A site rich in lysine and arginine, built mostly from loops around a few hydrophobic side chains, asks a binder to bury nonpolar surface while accommodating charges and exposed backbone. That was the problem posed to a nanobody by a DUF4160 domain-containing protein from Bacteroidales. All structures and outcomes here were computed, not measured.

Target sequence: MGKLMLLLYFILSVFPADATENRRHIHVVRRGSKKSHRGDTVAKIWIEQNGEKKIEVAWSELNADEEAEVLKAIDEHWEELNKLIDQVFAGKKIQIKRIK

Starting nanobody: EVQLVESGGGLVQPGRSLTLSCAASGFTVSDYVMTWYRQAPGKQRELVAFILSRRREYADSVKGRFTISRDNAKNSIYLQMNSLRPEDTALYYCAAESIYFDDSDDDYIYWGQGTQVTVSS

Computed backbone of the complex, before any changes:
């Protein structure tokens, strides 16, 4: 799992197996899980459409405040997140970034 | 072998203070996201605070009362708990999450056994 950004209650992540999908997305994983992070995904967020920035919820178990926090973080850090995703999909090991 | 050992829990009166300690072995605490969680009976486990590098974050319910810290020389983290309330009563866990990508099953959270904090008059 590629850990992109650490939020208070969530990890924004990608899985290398998703590198071939037509539409790039981020998995939102709730922190404190005892299981695999893929099985602990609580939201899936598309971050582009046809190569352009478009942040859209695919599905979510988050409440409204949690969802707004996640969407804001993705919007504010969209370019940095894409650079990190590119590195993960290229097979690079990345260190989770401290993002304000 | 990774180990996390919490200590410093106890029974205290409301308004008093406690300091929890978490000693780590088998890894370097500064390379991990170090987190305090707590779980009260009948409730879900909740995040209390975490430290990563110089970043410290707190749940709203404890902000201003609790302080997380790290001592790299002792390979330990601490939770200073001030102005304790009955609702802070819980089993407190130290946890470590890797900050590095790994596509293996090694992406687990390491947990301590917990230390009990009871705030009661």
């Amino acid at each position: 799992m590629g850990k992109l950004m650490l939020l208070l209650y969530f990890i924004l992540s990608v899985f290398p197996a998703d590198a071939t999908e037509n539409r790039r997305h981020i998995h939102v994983v709730r922190r404190g899980s005892k299981k695999s992070h893929r099985g602990d995904t609580v939201a899936k967020i598309w971050i582009e459409q046809n190569g352009e920035k478009k942040i859209e919820v695919a599905w979510s178990e988050l409440n409204a405040d949690e969802e707004a926090e996640v969407l804001k973080a993705i919007d504010e850090h969209w370019e940095e997140l894409n650079k990190l995703i590119d590195q993960v999909f290229a097979g690079k090991k990345i260190q989770i970034k401290r993002i304000k | 072998e990774v180990q996390l050992v919490e200590s410093g829990g106890g029974l205290v009166q409301p308004g008093r203070s406690l300091t929890l300690s978490c000693a780590a072995s088998g890894f370097t605490v500064s390379d991990y996201v170090m987190t305090w969680y707590r779980q009260a009976p009948g409730k879900q486990r909740e995040l209390v605070a975490f430290i990563l590098s110089r970043r410290r974050e707190y749940a709203d319910s404890v902000k201003g009362r609790f302080t997380i810290s790290r001592d790299n020389a002792k390979n330990s983290i601490y939770l200073q708990m001030n102005s304790l309330r009955p609702e802070d009563t819980a089993l407190y866990y130290c946890a470590a999450e890797s900050i590095y990508f790994d596509d293996s099953d090694d992406d687990y959270i390491y947990w301590g056994q917990g230390t009990q904090v009871t705030v009661s008059s």

Numbering is sequential along each chain, and residues belong to the nanobody unless marked as the target's. Initially, Val33, Leu47 and Phe50 covered target Leu6, Leu8 and Tyr9, while Thr35 and Glu97 held target Arg31. Each design was made from the template, meaning the best nanobody so far, and its changes were kept only where stated.

## Design 1: Phe101→Pro

In CDR3, Phe101 rested against target Met1, Gly2, Pro16, Val88 and Lys93 and shared a backbone hydrogen bond with target Ile94. Relative to the template, Phe101→Pro made the predicted interaction stronger, and it was kept. Proline touched only target Gly2 and Ile94, so the benefit may have come from a stiffer loop.

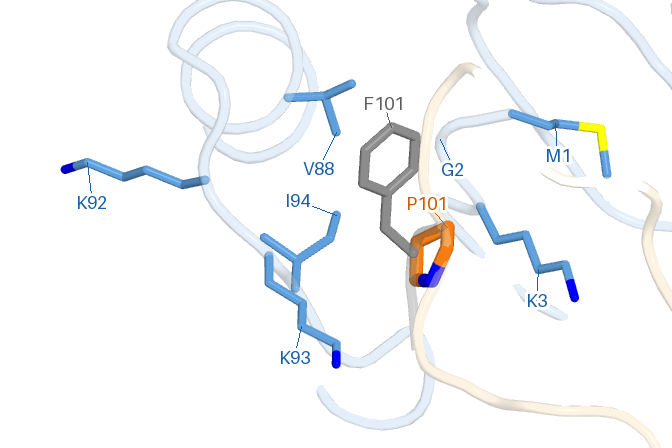
Phe101→Pro near target Gly2 and Ile94, with the old side chain gray, the new one orange and target residues blue. Each close-up shows one of several predicted models, with close polar atoms joined by dashes; only those that persist from model to model count as bonds in the text.

## Design 2: Leu52→Asn

Leu52 in CDR2 only grazed target Leu6. Against Leu52→Asn, the template was predicted to be by far the better binder. The variant could not be placed reliably, a penalty that so light a contact did not explain.

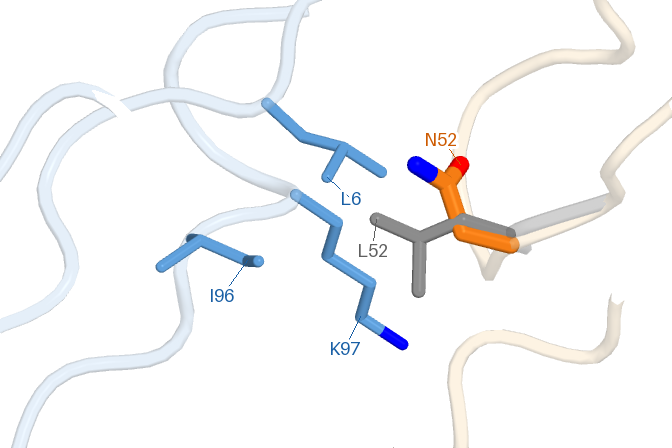
Leu52→Asn overlaid on the template's pose, near target Leu6, Ile96 and Lys97.

## Design 3: Leu52→Arg

The same leucine at the edge of target Leu6 became arginine. With Leu52→Arg applied, modelled binding was greatly reduced. Again no dependable pose emerged, suggesting that this position needed a nonpolar side chain, perhaps to support CDR2.

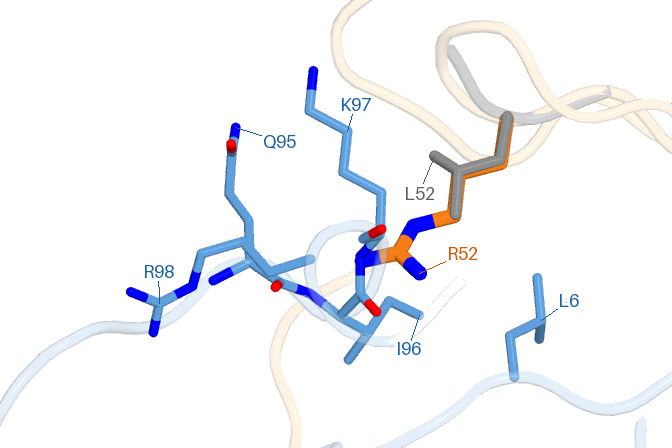
Leu52→Arg overlaid on the template's pose, near target Leu6 and Arg98.

## Design 4: Arg55→Leu

Arg55 in CDR2 donated a hydrogen bond to the backbone of target Leu6. Between Arg55→Leu and the template, the predicted advantage went to the template. The variant's placement was uncertain, possibly because leucine suited this polar setting poorly.

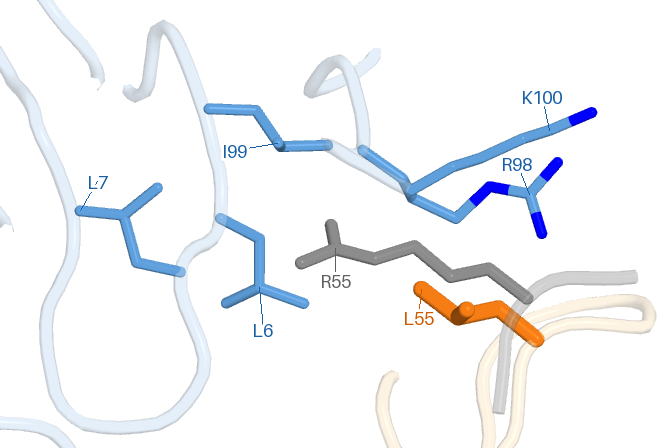
Arg55→Leu with target Leu6, Leu7 and Arg98.

## Design 5: Ser53→Asp + Ile99→Thr + Ser104→Asp

Ser53 in CDR2 and Ser104 in CDR3 had no lasting target contacts, while Ile99 in CDR3 lay against target Gln95 and Ile96. Together, the three changes strengthened the computed interaction and entered the template.

Thr99 hydrogen-bonded to target Gln95 and paired backbones with target Ile96. Asp53 brushed target Lys97, which gained a hydrogen bond from the Ser30 backbone, and Asp104 stayed free. Better polar pairing with a basic surface was a plausible cause, but no single change could be credited.

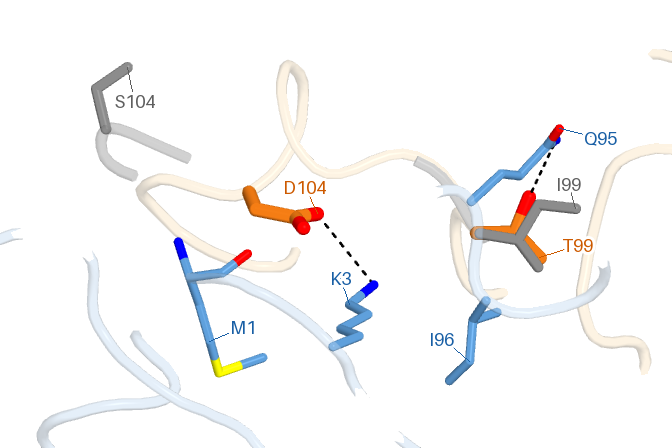
Ile99→Thr + Ser104→Asp with target Met1, Lys3, Gln95 and Ile96.

## Design 6: Asp102→Gly

Asp102 in CDR3 had no consistent target partner in this template. The template was expected to bind better than Asp102→Gly. Glycine also made no steady contact, and Ser30 and Asp31 lost their links to target Lys97. Added flexibility or lost negative charge may have unsettled the interface.

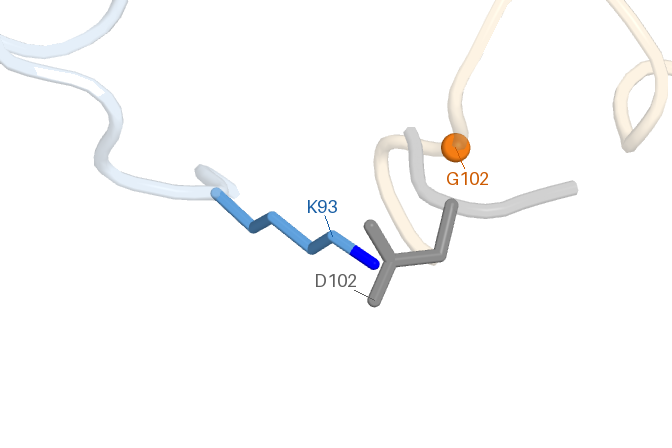
Asp102→Gly with target Lys93.

## Design 7: Arg55→Ser

Arg55 now leaned on target Lys100 as well as bonding to target Leu6. With Arg55→Ser applied, predicted binding was about maintained, and the template stood. Ser55, Phe50 and Glu57 all settled against target Arg98, perhaps offsetting the lost bonds to target Leu6 and Lys97.

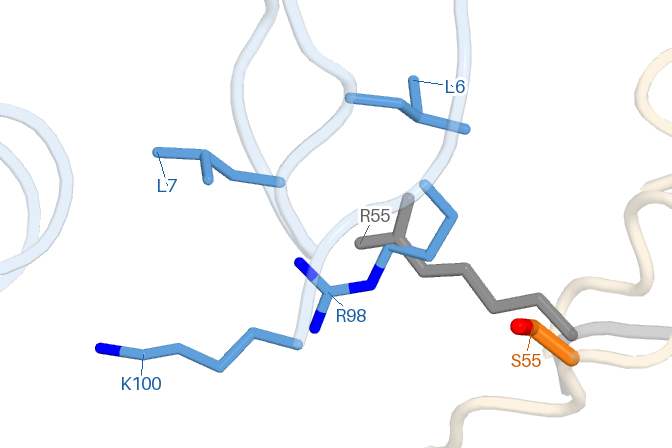
Arg55→Ser with target Leu6, Arg98 and Lys100.

## Design 8: Arg55→Lys

Lysine preserved the charge of the arginine that met target Leu6 and Lys100. Relative to the template, Arg55→Lys made the modelled interaction weaker. It merely skimmed target Arg98, losing the backbone bond without the packing that serine allowed. Positive charge alone was apparently insufficient.

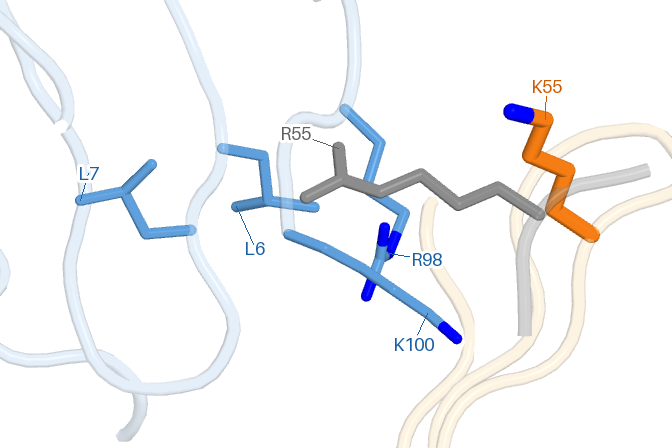
Arg55→Lys with target Leu6, Arg98 and Lys100.

## Design 9: Asp106→Thr

Asp106 in CDR3 scarcely reached target Lys35. Asp106→Thr roughly matched the template as a predicted binder. Threonine brushed target Ser36 and His37, and Asp103 gained a salt bridge to target Lys93, but these peripheral contacts seemed to count for little.

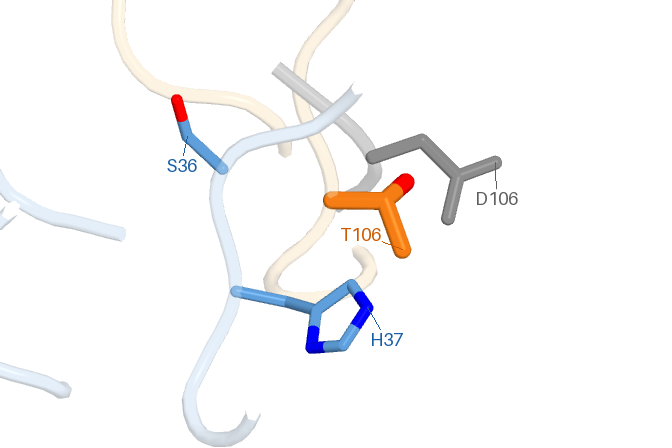
Asp106→Thr with target Ser36 and His37.

## Design 10: Phe50→Asp + Tyr58→Gly + Thr99→Asn

In CDR2, Phe50 covered target Leu6, Leu8 and Arg31, and Tyr58 grazed target Leu8; Thr99 bonded to target Gln95 and Ile96. With all three changes applied, computed binding fell sharply.

Asp50 formed salt bridges with target Arg31 and Arg98, but the aromatic packing vanished. Gly58 had no steady partner, and Asn99 touched target Ile96 without threonine's hydrogen bonds. The new charge pairs apparently could not repay these combined losses.

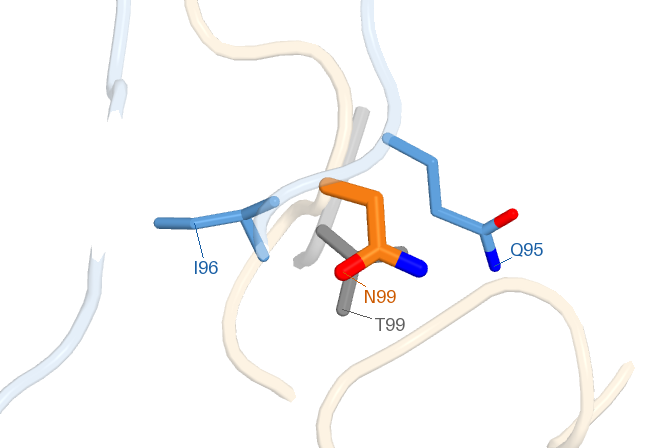
Thr99→Asn with target Gln95 and Ile96.

## Design 11: Val33→Asp

Val33 in CDR1 sat against target Leu6, a strand residue. Compared with Val33→Asp, the template held a large predicted advantage. No trustworthy pose was found, probably because burying a carboxylate against leucine is costly.

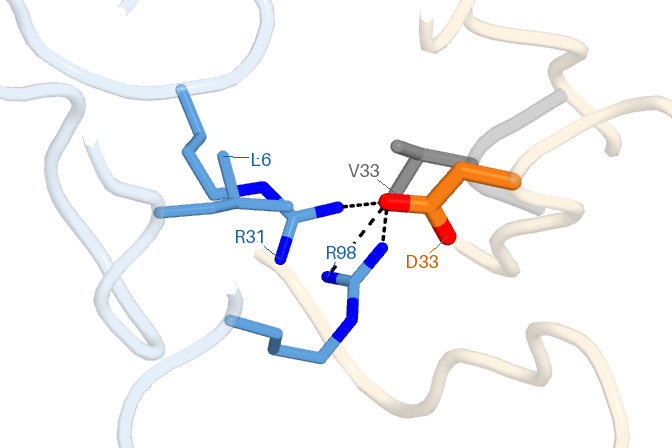
Val33→Asp with target Leu6, Arg31 and Arg98.

## Design 12: Asp106→Tyr

Asp106, in glancing contact with target Lys35, became aromatic. Asp106→Tyr made the predicted interaction neither clearly stronger nor weaker. The ring lay against target His37 while Ser30 lost its bond to target Lys97, again suggesting a tolerant position with little to offer.

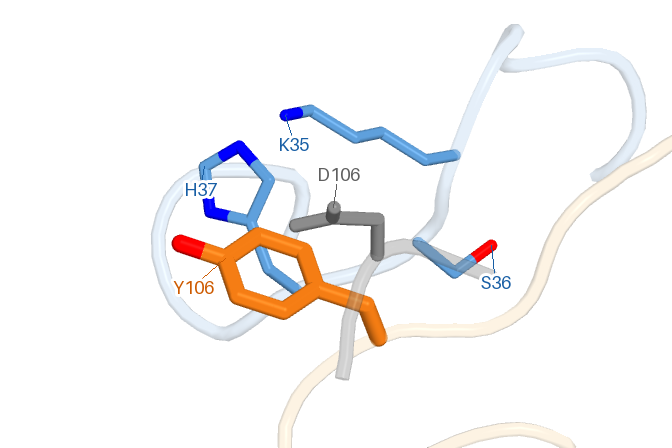
Asp106→Tyr with target Lys35, Ser36 and His37.

## Design 13: Val33→Ile

The valine against target Leu6 grew by one carbon. Val33→Ile outperformed the template in modelled binding and was carried forward. Isoleucine reached both Leu6 and Ile96 of the target, likely filling nonpolar space that aspartate had not suited. Leu52 and Asp53 also engaged target Arg98, the latter through a salt bridge, as links to target Lys97 were lost.

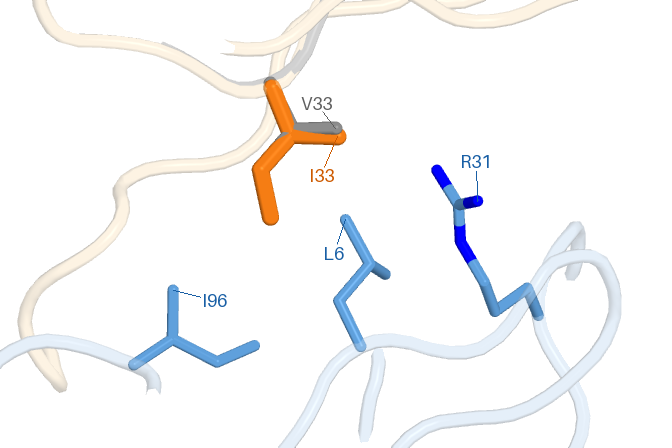
Val33→Ile with target Leu6, Arg31 and Ile96.

## Design 14: Asp53→Lys

This change reversed the charge that paired with target Arg98. With Asp53→Lys applied, expected binding was reduced. Lysine found no stable partner, presumably because attraction to the target's basic tail had become repulsion.

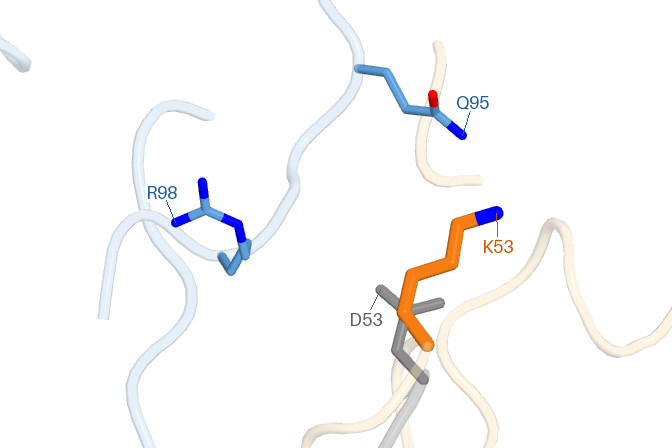
Asp53→Lys with target Gln95 and Arg98.

## Design 15: Ser98→Tyr

Ser98 in CDR3 hydrogen-bonded through its backbone to target Lys3. Between Ser98→Tyr and the template, the prediction favored the template. That bond survived, but Asp103 and Asp104 let go of target Met1, and Asp106 of target His37. The bulky ring may have reshaped the loop.

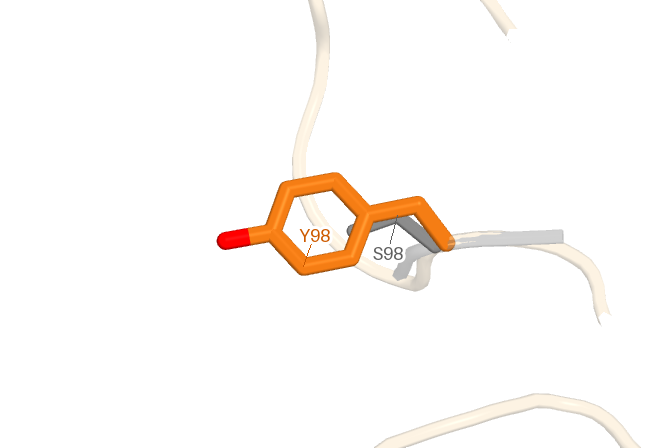
Ser98→Tyr, with no target residue near enough to be drawn.

## Design 16: Thr99→Asn

Thr99, nestled against and hydrogen-bonded to target Gln95 and Ile96, was now changed alone. Thr99→Asn weakened the computed interaction relative to the template. Asparagine only skimmed target residues Ile94 to Lys97, and Asp53 lost target Arg98. A beta-branched residue such as threonine or isoleucine probably held the backbone better for pairing.

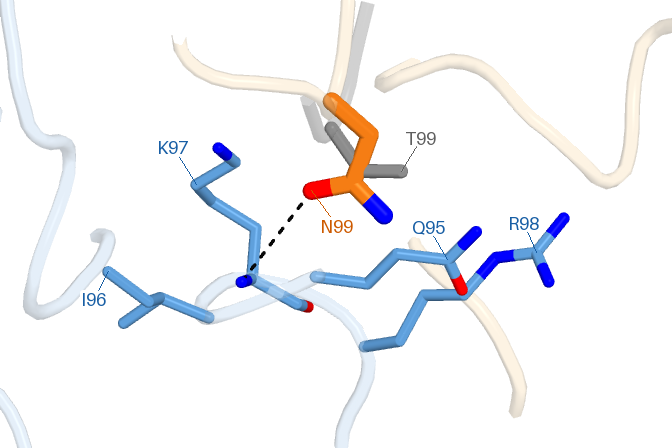
Thr99→Asn with target Gln95, Ile96, Lys97 and Arg98.

## Design 17: Tyr100→Arg

Tyr100 in CDR3 rested on target Ile94 and Gln95. Tyr100→Arg was predicted to outperform the template by a wide margin, and it was kept. The pose shifted: the Arg100 backbone bonded to target Lys3, the Ser30 backbone to target Arg98, and Asp53 to the backbone of target Ile99. The gain seemed to reflect this wider rearrangement, since no contact of the arginine side chain explained it.

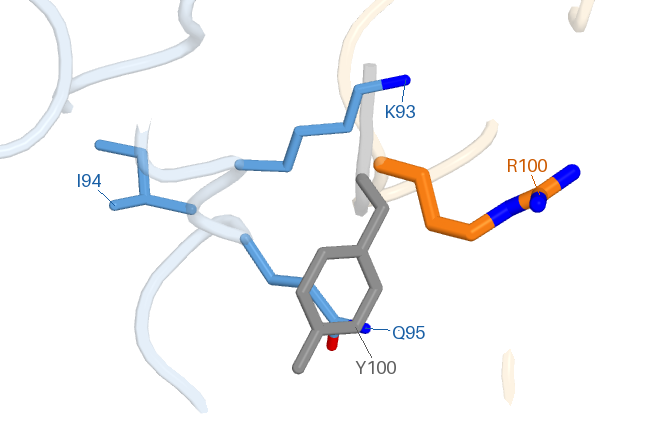
Tyr100→Arg with target Lys93, Ile94 and Gln95.

## Design 18: Asp103→Asn

Asp103 in CDR3 had no persistent target contact in the shifted pose. With Asp103→Asn applied, predicted binding dropped steeply. Asparagine grazed target Lys93, the new Ser30 and Asp53 bonds disappeared, and Arg54 came close to the like charge of target Lys100. Longer-range attraction may have mattered, though local contacts did not explain so large a loss.

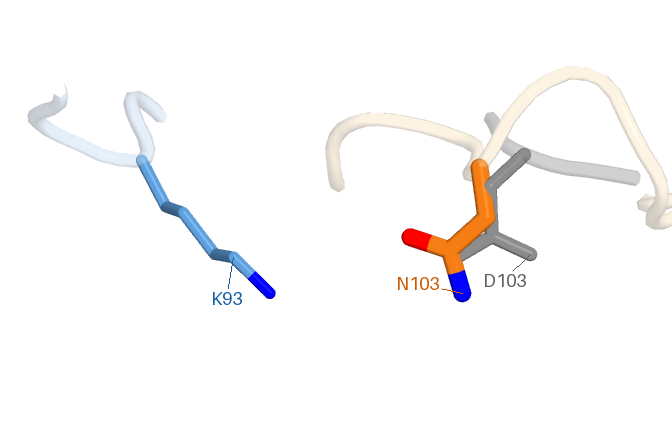
Asp103→Asn with target Lys93.

## The nanobody and its site

Design 17 was the best overall, with far better predicted binding than the start and a confidently modelled interface. It carried Val33→Ile + Ser53→Asp + Ile99→Thr + Tyr100→Arg + Phe101→Pro + Ser104→Asp.

Final nanobody: EVQLVESGGGLVQPGRSLTLSCAASGFTVSDYIMTWYRQAPGKQRELVAFILDRRREYADSVKGRFTISRDNAKNSIYLQMNSLRPEDTALYYCAAESTRPDDDDDDYIYWGQGTQVTVSS

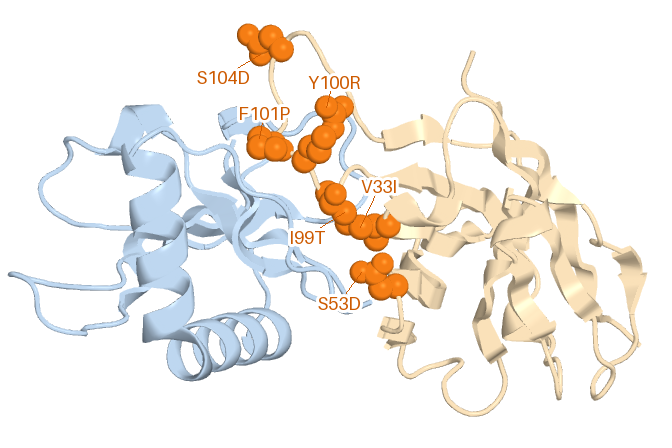
The whole final complex, with the target pale blue, the nanobody pale orange and side chains that differ from the start as orange spheres.

The predictions favored a nonpolar core of Ile33, Leu47 and Phe50 over target Leu6, Leu8 and Tyr9, with Leu52 alongside. Around it, they favored acidic partners for basic residues: Glu97 for target Arg31, Asp53 for target Arg98 and Asp102 for target Lys3. Framework residues Tyr37, Arg45 and Trp111 held target Gly32, although they, like Leu47 and Glu97, were never varied. CDR3 did best with small Ser98, beta-branched Thr99, Arg100 and rigid Pro101. Position 55 accepted arginine or serine, and position 106 was permissive.

The predictions argued against charged or polar replacements at 33 and 52, positive charge at 53, leucine or lysine at 55, bulk at 98 and asparagine at 99. They also disfavored removing Asp102 or Asp103, even when those residues appeared to touch nothing.